# Mutating an antibody Fv against a Bacteroidota sorting-domain protein

The target is a secretion system C-terminal sorting domain-containing protein from unclassified Bacteroidota, possibly a single domain of it. Its site comprises strands and adjoining loops, with both hydrophobic and charged side chains. All structures and binding outcomes here come from computation rather than experiment.

Target sequence: MFPETSSQPCLYQNYPNPFYYSTKISYSFNEPGFVTLNIYDLQGRKIKSLVNEFQKAGTFSVIVGGSELTTGIYFYKMEVGNEYMDVKKLILLR

Starting Fv: VH: EVQLQQSGAELVKPGASVKLSCTASGFTLSKYFIHWVKQRPEQGLEWIGRILPVLDIIKYDPKFQGKATITADTSSNSAYLQLSSLTSEDTAVYYCSRDSDYDAPLYWGQGTLVTVSA VL: DIQMTQSPSSLSASLGGKVTITCKASQDIGIDLAWYQHKPGKGPRLLIHYAGQLAPGIPSRFSGSGSGRDYSFSISNLEPEDIATYYCLQYDDKDTFGGGTKLEIK

A model of the two together, with the target as the first chain:
């Protein structure tokens, strides 16, 4: 489904997407660093912090429950250290 | 109805710059990834970059770093592609595109032909 | 940077037949892969996203599969309207198109 290792940092598309009950966001990186992973609404407001900690290299996952959000489209953004950033879209349906 | 209207064809001289526009109707452009794609017959499709205006995030393919500048203007509901230091290699059709709800580019403009001629 | 190797560069097939096109990524991209149809004078048309999910309005004779680094795309029951160039696109990190496959029908 998603890679076990990567030669560069990667933020993966959540699965399932769209989701009704829960979804899994996965990511990987190959050097230790401080990781943030946040959810934003369509107005750009941060509505949830999923990861905010130093992590060793590897592949990680977090679960997002649908009860924590209203139906709609959201962005999730990952940063690792000062050098990697990516953003993807997730969709909650009910 | 979701539509992307691109600016008209450009005939430009080498060394000049050109700025192409892509105006959205039927949706708020700032809430979506807007992509730019270059199409030449011998090279196929090449992704230039994208912008997510609401979070002020822009990414480029390394081949277009320094060549392309992508911007957006919320008040005009438009995205722009500026190409600098034009050469014959920049002669192409340029497309803008809005992502689907599932992140892949889905809605496409009609394309803008840029011709760089000495 | 992620490179996409698409094969073959061209294909010729008969009406009613089936073709398969492949893409290989230079690194693991999970399921962040799409397939497009491109005809001269028109913008690309999204056929498949998430490696195997049909885009809205796309007939089921188009299909995709794969994960990780290796992906395939097939068209069954070929029709004249399928004459086009087909591209994979990875959209995991800084999107990258494959080199394209020109399909002719004889």
């Amino acid at each position: 489904m998603f890679p076990e290792t990567s030669s560069q940092p990667c933020l993966y598309q959540n699965y399932p997407n769209p989701f009704y009950y829960s979804t899994k966001i996965s990511y990987s990186f190959n050097e230790p660093g401080f990781v943030t992973l946040n959810i934003y609404d369509l107005q750009g407001r941060k509505i949830k912090s999923l990861v905010n900690e130093f992590q060793k290299a590897g592949t990680f996952s977090v679960i997002v429950g649908g009860s924590e959000l209203t139906t709609g489209i959201y962005f999730y953004k990952m940063e690792v250290g000062n050098e990697y950033m990516d953003v993807k879209k997730l969709i909650l349906l009910r | 109805e979701v539509q992307l209207q691109q600016s008209g064809a450009e005939l430009v001289k080498p060394g000049a710059s050109v700025k192409l526009s892509c105006t959205a109707s039927g949706f708020t452009l700032s809430k979506y990834f807007i992509h730019w794609v270059k199409q030449r017959p011998e090279q196929g499709l090449e992704w230039i970059g994208r912008i997510l205006p609401v979070l002020d995030i822009i990414k480029y393919d390394p081949k277009f770093q320094g060549k392309a500048t992508i911007t957006a203007d919320t008040s005009s509901n438009s995205a722009y592609l500026q190409l600098s230091s034009l050469t014959s290699e920049d002669t192409a059709v340029y497309y803008c595109s809005r992502d689907s709800d599932y992140d892949a580019p889905l809605y496409w403009g009609q394309g803008t032909l840029v011709t760089v001629s000495a | 940077d992620i490179q996409m190797t698409q094969s073959p560069s061209s294909l010729s097939a008969s009406l009613g037949g089936k073709v398969t096109i492949t893409c290989k990524a230079s690194q693991d991209i999970g399921i962040d892969l799409a397939w497009y149809q491109h005809k001269p004078g028109k913008g690309p048309r999204l056929l498949i996203h998430y490696a195997g999910q049909l885009a809205p309005g796309i007939p089921s004779r188009f299909s995709g599969s794969g994960s990780g680094r290796d992906y395939s795309f097939s068209i069954s029951n070929l029709e004249p309207e399928d004459i086009a160039t087909y591209y994979c696109l990875q959209y995991d990190d800084k999107d990258t198109f494959g080199g394209g496959t020109k399909l002719e029908i004889k």

Numbering is sequential along each chain. Antibody residues are marked heavy or light, and unmarked residues belong to the target. Each step mutates the baseline, the best design so far.

## 1. Heavy positions 33 and 55

Heavy phenylalanine 33 to tryptophan with heavy leucine 55 to glycine gives a large predicted loss in affinity. In the baseline, heavy Phe33 (CDR-H1) rests on Val87, and heavy Leu55 (CDR-H2) covers Tyr40, Gly44 and Phe75. The variant cannot be placed reliably. Tryptophan may crowd the interface and glycine removes hydrophobic surface, but their effects are not separated.

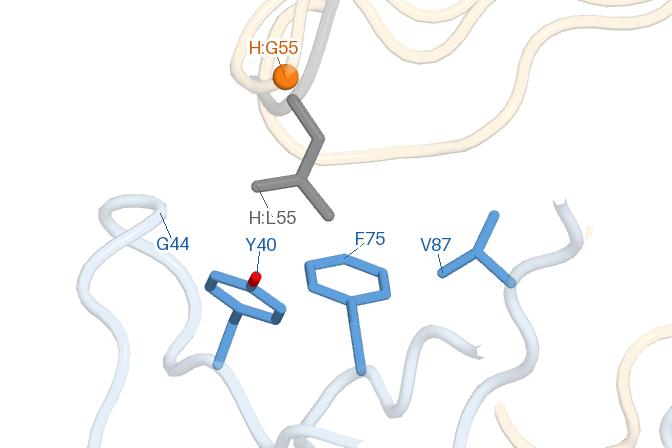
Heavy leucine 55 to glycine, overlaid on the baseline pose near Tyr40, Gly44, Phe75 and Val87, with the old side chain gray, the new orange and target residues blue. The close-ups each come from a single predicted structure, whose polar contacts are dashed; the text counts only contacts that most of the models share.

## 2. Light position 32

Light aspartate 32 to phenylalanine is predicted to underperform the baseline by a wide margin. This CDR-L1 aspartate contacts Gln13 and forms a salt bridge with Lys88. The variant has no dependable binding mode, suggesting that a bulky, uncharged ring suits these polar neighbors poorly.

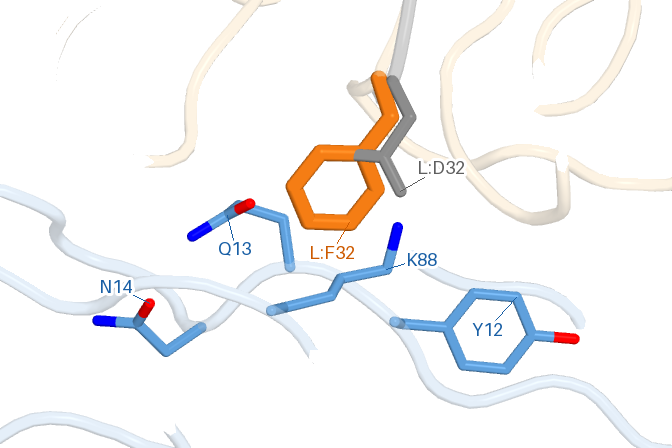
Light aspartate 32 to phenylalanine, overlaid on the baseline pose near Gln13 and Lys88.

## 3. Heavy position 31

By the model's reckoning, heavy lysine 31 to leucine makes a weaker binder. The CDR-H1 lysine only grazes Leu42, Gln43 and Phe75, whereas leucine packs against Leu42. However, light Ile31 leaves Tyr15 and light Tyr50 loses its hydrogen bond to Asn17, which may outweigh the local gain.

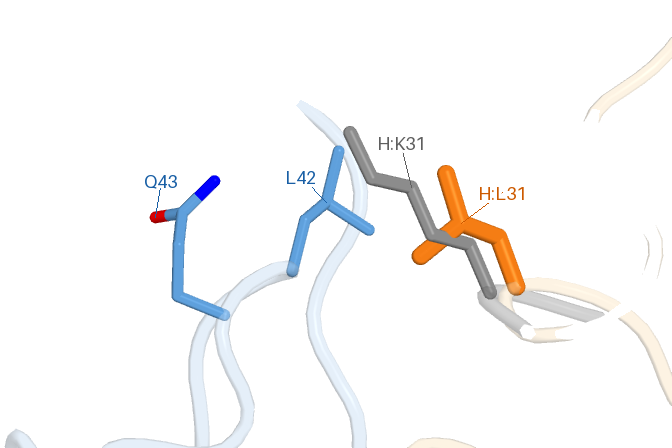
Heavy lysine 31 to leucine beside Leu42 and Gln43.

## 4. Light position 50

Light tyrosine 50 to glutamine leaves predicted binding about the same, and the baseline stands. The CDR-L2 tyrosine lies against Gln13 and Asn17, hydrogen bonding to the latter, while glutamine merely brushes Asn17. Heavy Asp103 gains a salt bridge to Lys89 as other light-chain contacts lapse. The ring appears dispensable.

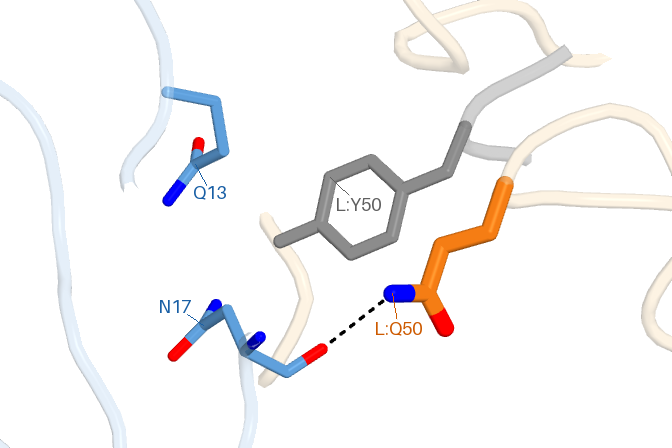
Light tyrosine 50 to glutamine near Gln13 and Asn17.

## 5. Heavy position 52

Heavy leucine 52 to phenylalanine brings a steep drop in computed affinity. The CDR-H2 leucine sits against Phe75 and Val87, and the variant yields no trustworthy complex. Both side chains are hydrophobic, so size or shape is the likely problem.

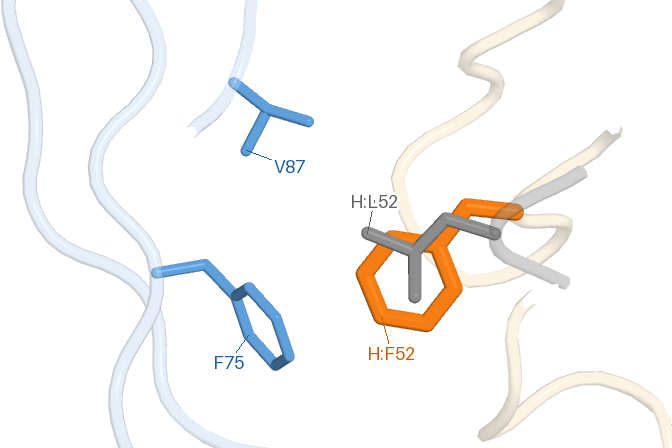
Heavy leucine 52 to phenylalanine with Phe75 and Val87.

## 6. Light position 27

Light glutamine 27 to tyrosine roughly matches the baseline in predicted affinity and is not retained. This CDR-L1 glutamine skims Ser6, Gln8 and Cys10, and tyrosine finds no consistent partner. There seems to be little interaction here to lose.

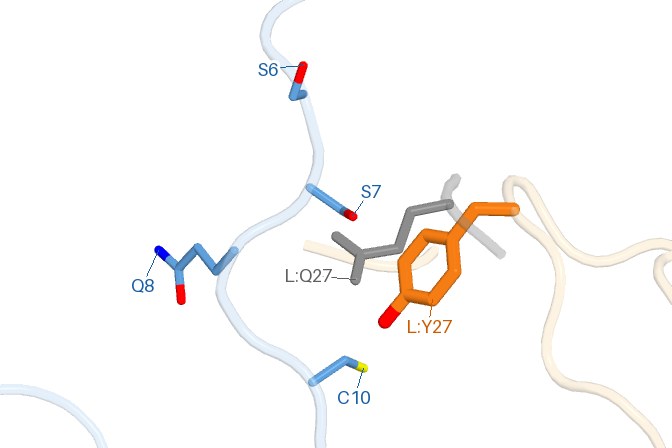
Light glutamine 27 to tyrosine near Ser6, Ser7, Gln8 and Cys10.

## 7. Heavy position 55

The model rates heavy leucine 55 to phenylalanine a stronger binder, making it the new baseline. The ring keeps leucine's contacts with Tyr40, Gly44 and Phe75 and extends to Lys77 and Val87. Heavy Asp103 also pairs with Lys89, although heavy Val54 leaves Gln43 and some light-chain contacts fade. This largely hydrophobic patch apparently has room for a broader side chain, consistent with the glycine-containing variant's result in step 1.

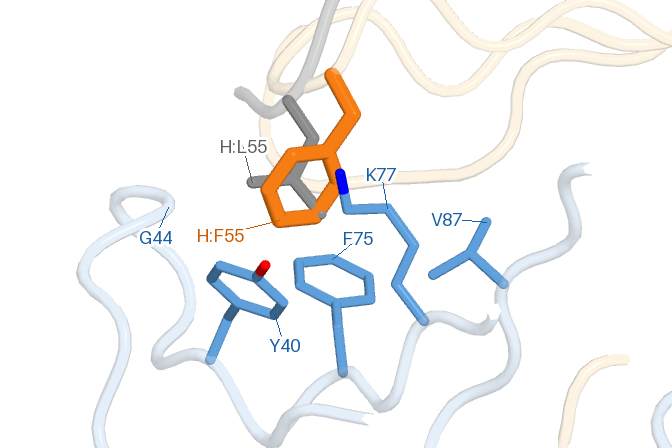
Heavy leucine 55 to phenylalanine among Tyr40, Gly44, Phe75, Lys77 and Val87.

## 8. Light position 92

Light aspartate 92 to leucine produces tighter predicted binding and is carried forward. This CDR-L3 position hydrogen bonds to Lys88 through its backbone, so the bond survives the mutation. Leucine adds packing against Cys10 and Tyr12, which probably suit a nonpolar neighbor better than a carboxylate. The gain comes even though heavy Asp103 loses its salt bridge to Lys89.

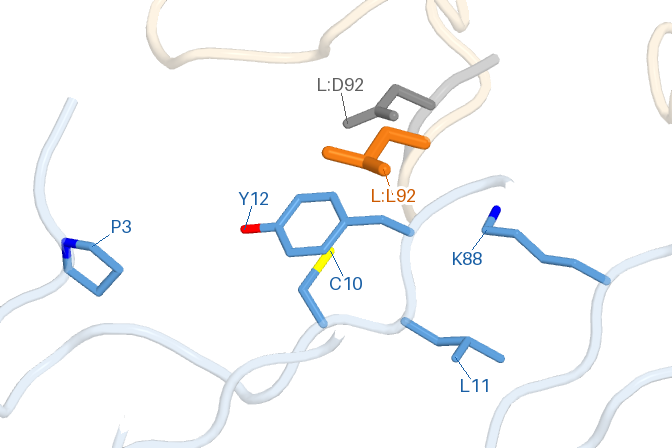
Light aspartate 92 to leucine beside Cys10, Tyr12 and Lys88.

## 9. Heavy position 57 and light position 32

Heavy isoleucine 57 to valine with light aspartate 32 to phenylalanine sharply lowers predicted affinity. In CDR-H2, valine preserves the contacts with Met85 and Val87. Light Asp32 only brushes Gln13 and Lys88 in this baseline, and phenylalanine packs against Gln13 and Tyr15. Meanwhile, heavy Arg50 ends up near the like-charged Lys88, and light Tyr50 loses its bond to Asn17. Step 2 makes the phenylalanine the likelier cause, though valine is not tested alone.

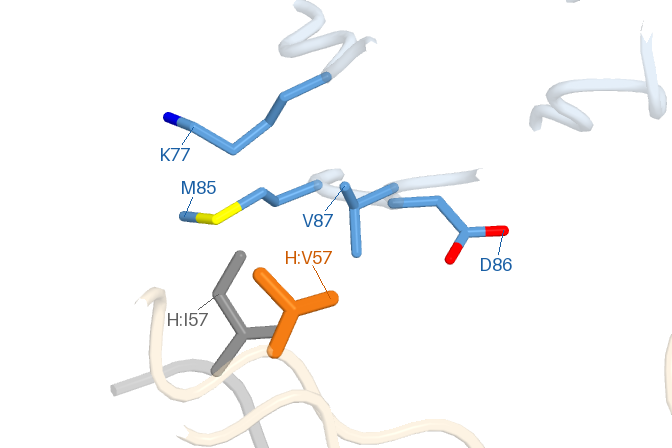
Heavy isoleucine 57 to valine near Lys77, Met85, Asp86 and Val87.

## 10. Heavy positions 31 and 100

Heavy lysine 31 to methionine with heavy serine 100 to lysine is predicted to fall far short of the baseline. Methionine retains the contact that lysine now makes with Leu42. In CDR-H3, the serine's backbone hydrogen bond to Lys89 disappears, and the new lysine scarcely reaches that residue. Charge repulsion is plausible, but either mutation could be responsible.

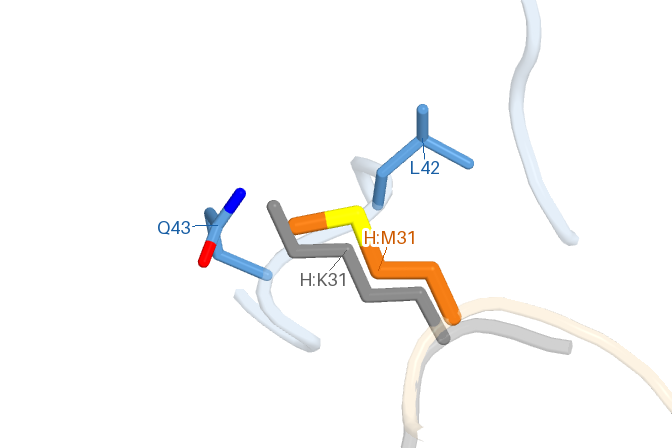
Heavy lysine 31 to methionine beside Leu42 and Gln43.

## 11. Heavy position 99

In the model, heavy aspartate 99 to glutamine makes a much weaker binder. The CDR-H3 aspartate forms a salt bridge with Lys89, whereas neutral glutamine holds no stable contact. Heavy Asp101 takes up a bridge to Lys89, but heavy Ser100 loses its bond and heavy Asp103 its packing there. The original charge pair may help position the whole loop.

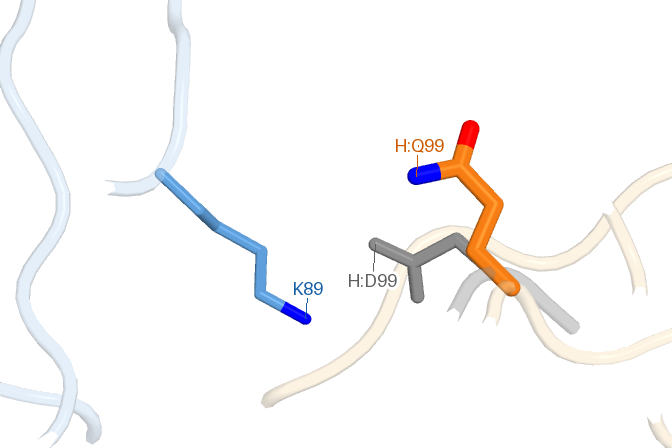
Heavy aspartate 99 to glutamine near Lys89.

## 12. Heavy position 101

Heavy aspartate 101 to leucine produces far weaker predicted binding. This CDR-H3 residue trades contact with Ile73 for Ile91. Elsewhere, heavy Lys59 loses its hydrogen bond to the Met85 backbone, heavy Asp103 leaves Lys89 and light Leu92 leaves Cys10. The local swap explains little, though removing negative charge near Lys89 may contribute.

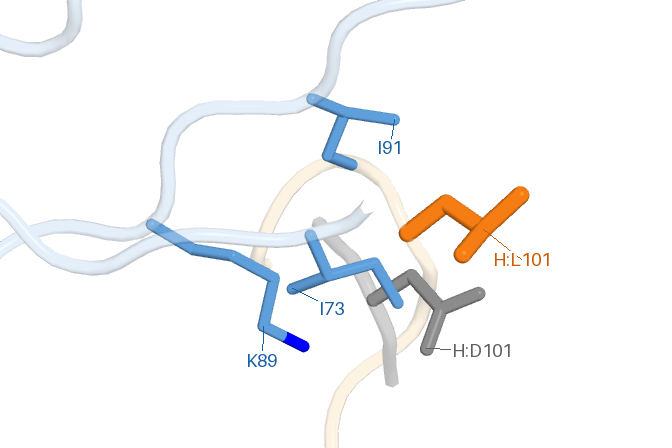
Heavy aspartate 101 to leucine near Ile73, Lys89 and Ile91.

## 13. Heavy positions 101 and 103

Heavy aspartate 101 to arginine with heavy aspartate 103 to glycine gives a large computed loss in affinity. In the baseline, heavy Asp101 touches Ile73, while heavy Asp103 lies along Lys89 and hydrogen bonds to its backbone. No reliable complex emerges. Losing heavy Asp101 may again matter, but glycine could also loosen CDR-H3.

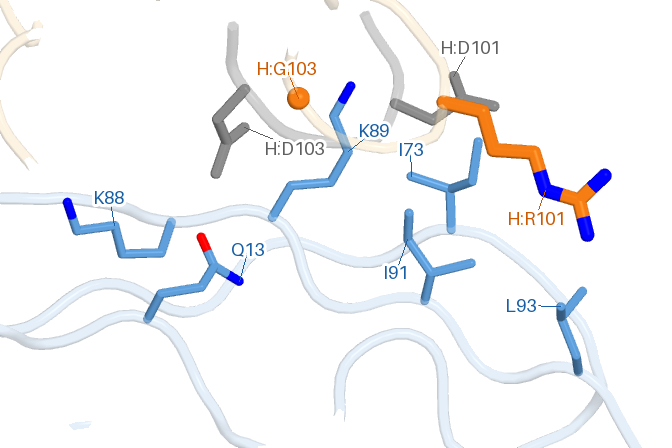
Heavy aspartate 101 to arginine and heavy aspartate 103 to glycine near Ile73, Lys88, Lys89 and Ile91.

## 14. Heavy position 103 and light position 28

Heavy aspartate 103 to lysine with light aspartate 28 to phenylalanine is predicted to outperform the baseline, and both are kept. In CDR-L1, the aspartate has no lasting contact, whereas phenylalanine meets the hydrophobic N-terminal residues Met1, Phe2 and Pro3. Heavy Lys103 gives up the aspartate's interactions with Lys89 and sits near the like-charged Lys88, while heavy Phe33 gains contact with Lys89. The N-terminal packing is a plausible source of the improvement, but neither mutation is isolated.

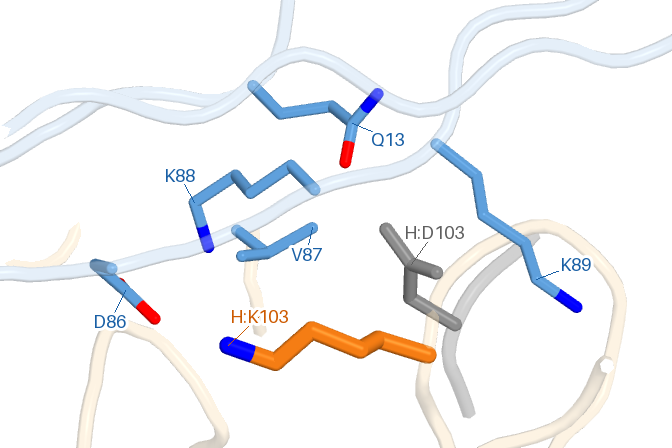
Heavy aspartate 103 to lysine near Asp86, Val87, Lys88 and Lys89.

## 15. Heavy position 57 and light position 50

By the model's estimate, heavy isoleucine 57 to leucine with light tyrosine 50 to valine binds more strongly, and both are adopted. The isoleucine touches only Met85 in this baseline, while leucine also reaches Asp86 and Val87. Valine abandons tyrosine's contact with Gln13, in keeping with step 4. Heavy Lys31 gains a backbone hydrogen bond to Lys89 and heavy Phe55 regains Val87, although heavy Arg50 loses its salt bridge to Asp86. Better CDR-H2 packing may explain the result, but the credit cannot be divided.

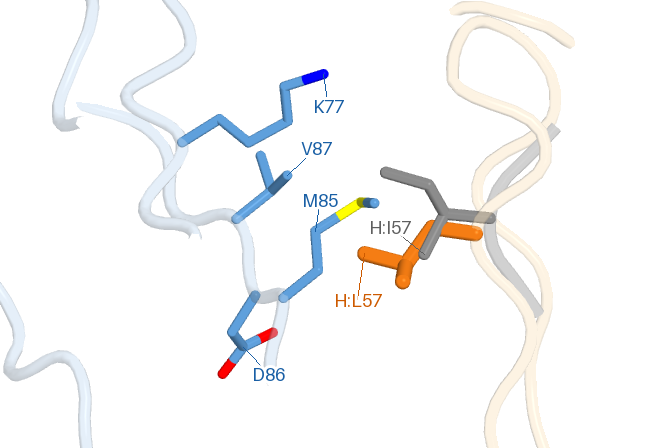
Heavy isoleucine 57 to leucine near Lys77, Met85, Asp86 and Val87.

## The best design

The step 15 design is the best overall, with a confidently modelled interface and far stronger predicted binding than the start. It carries heavy Phe55, Leu57 and Lys103 and light Phe28, Val50 and Leu92.

Final Fv: VH: EVQLQQSGAELVKPGASVKLSCTASGFTLSKYFIHWVKQRPEQGLEWIGRILPVFDLIKYDPKFQGKATITADTSSNSAYLQLSSLTSEDTAVYYCSRDSDYKAPLYWGQGTLVTVSA VL: DIQMTQSPSSLSASLGGKVTITCKASQFIGIDLAWYQHKPGKGPRLLIHVAGQLAPGIPSRFSGSGSGRDYSFSISNLEPEDIATYYCLQYLDKDTFGGGTKLEIK

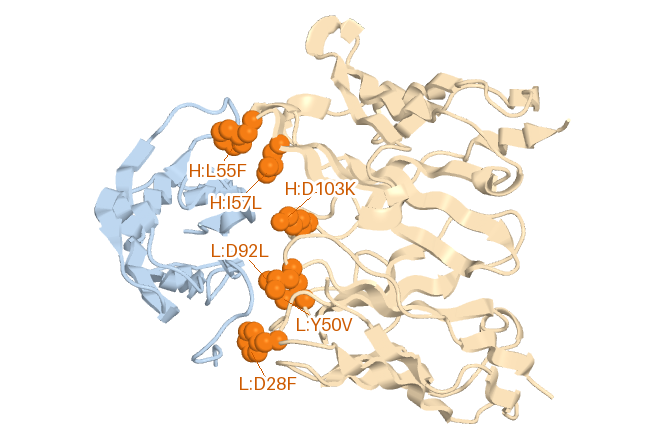
The final complex, with the target pale blue, the antibody pale orange and side chains that differ from the start as orange spheres.

## What the target wants from a binder

The predictions favor hydrophobic side chains of the right size across Tyr40, Phe75, Met85 and Val87: phenylalanine at heavy 55 and leucine at heavy 52, supported by heavy Phe33 and Leu57. They also favor leucine at light 92 against Cys10 and Tyr12. A ring at light 28 against the N-terminus looks useful, though it is tested only in a pair.

The target's lysines appear to need acidic partners. In the final model, heavy Asp99 and Asp101 pair with Lys89, and light Asp32 with Lys88. Heavy Lys103 bridges to Asp86 despite lying near Lys88, and heavy Tyr102 packs against Gln13, Asn17 and Ile91. Light positions 27 and 50 seem tolerant of change.

The predictions disfavor phenylalanine at heavy 52 or light 32, leucine at heavy 31, and removal of the charge at heavy 99 or 101.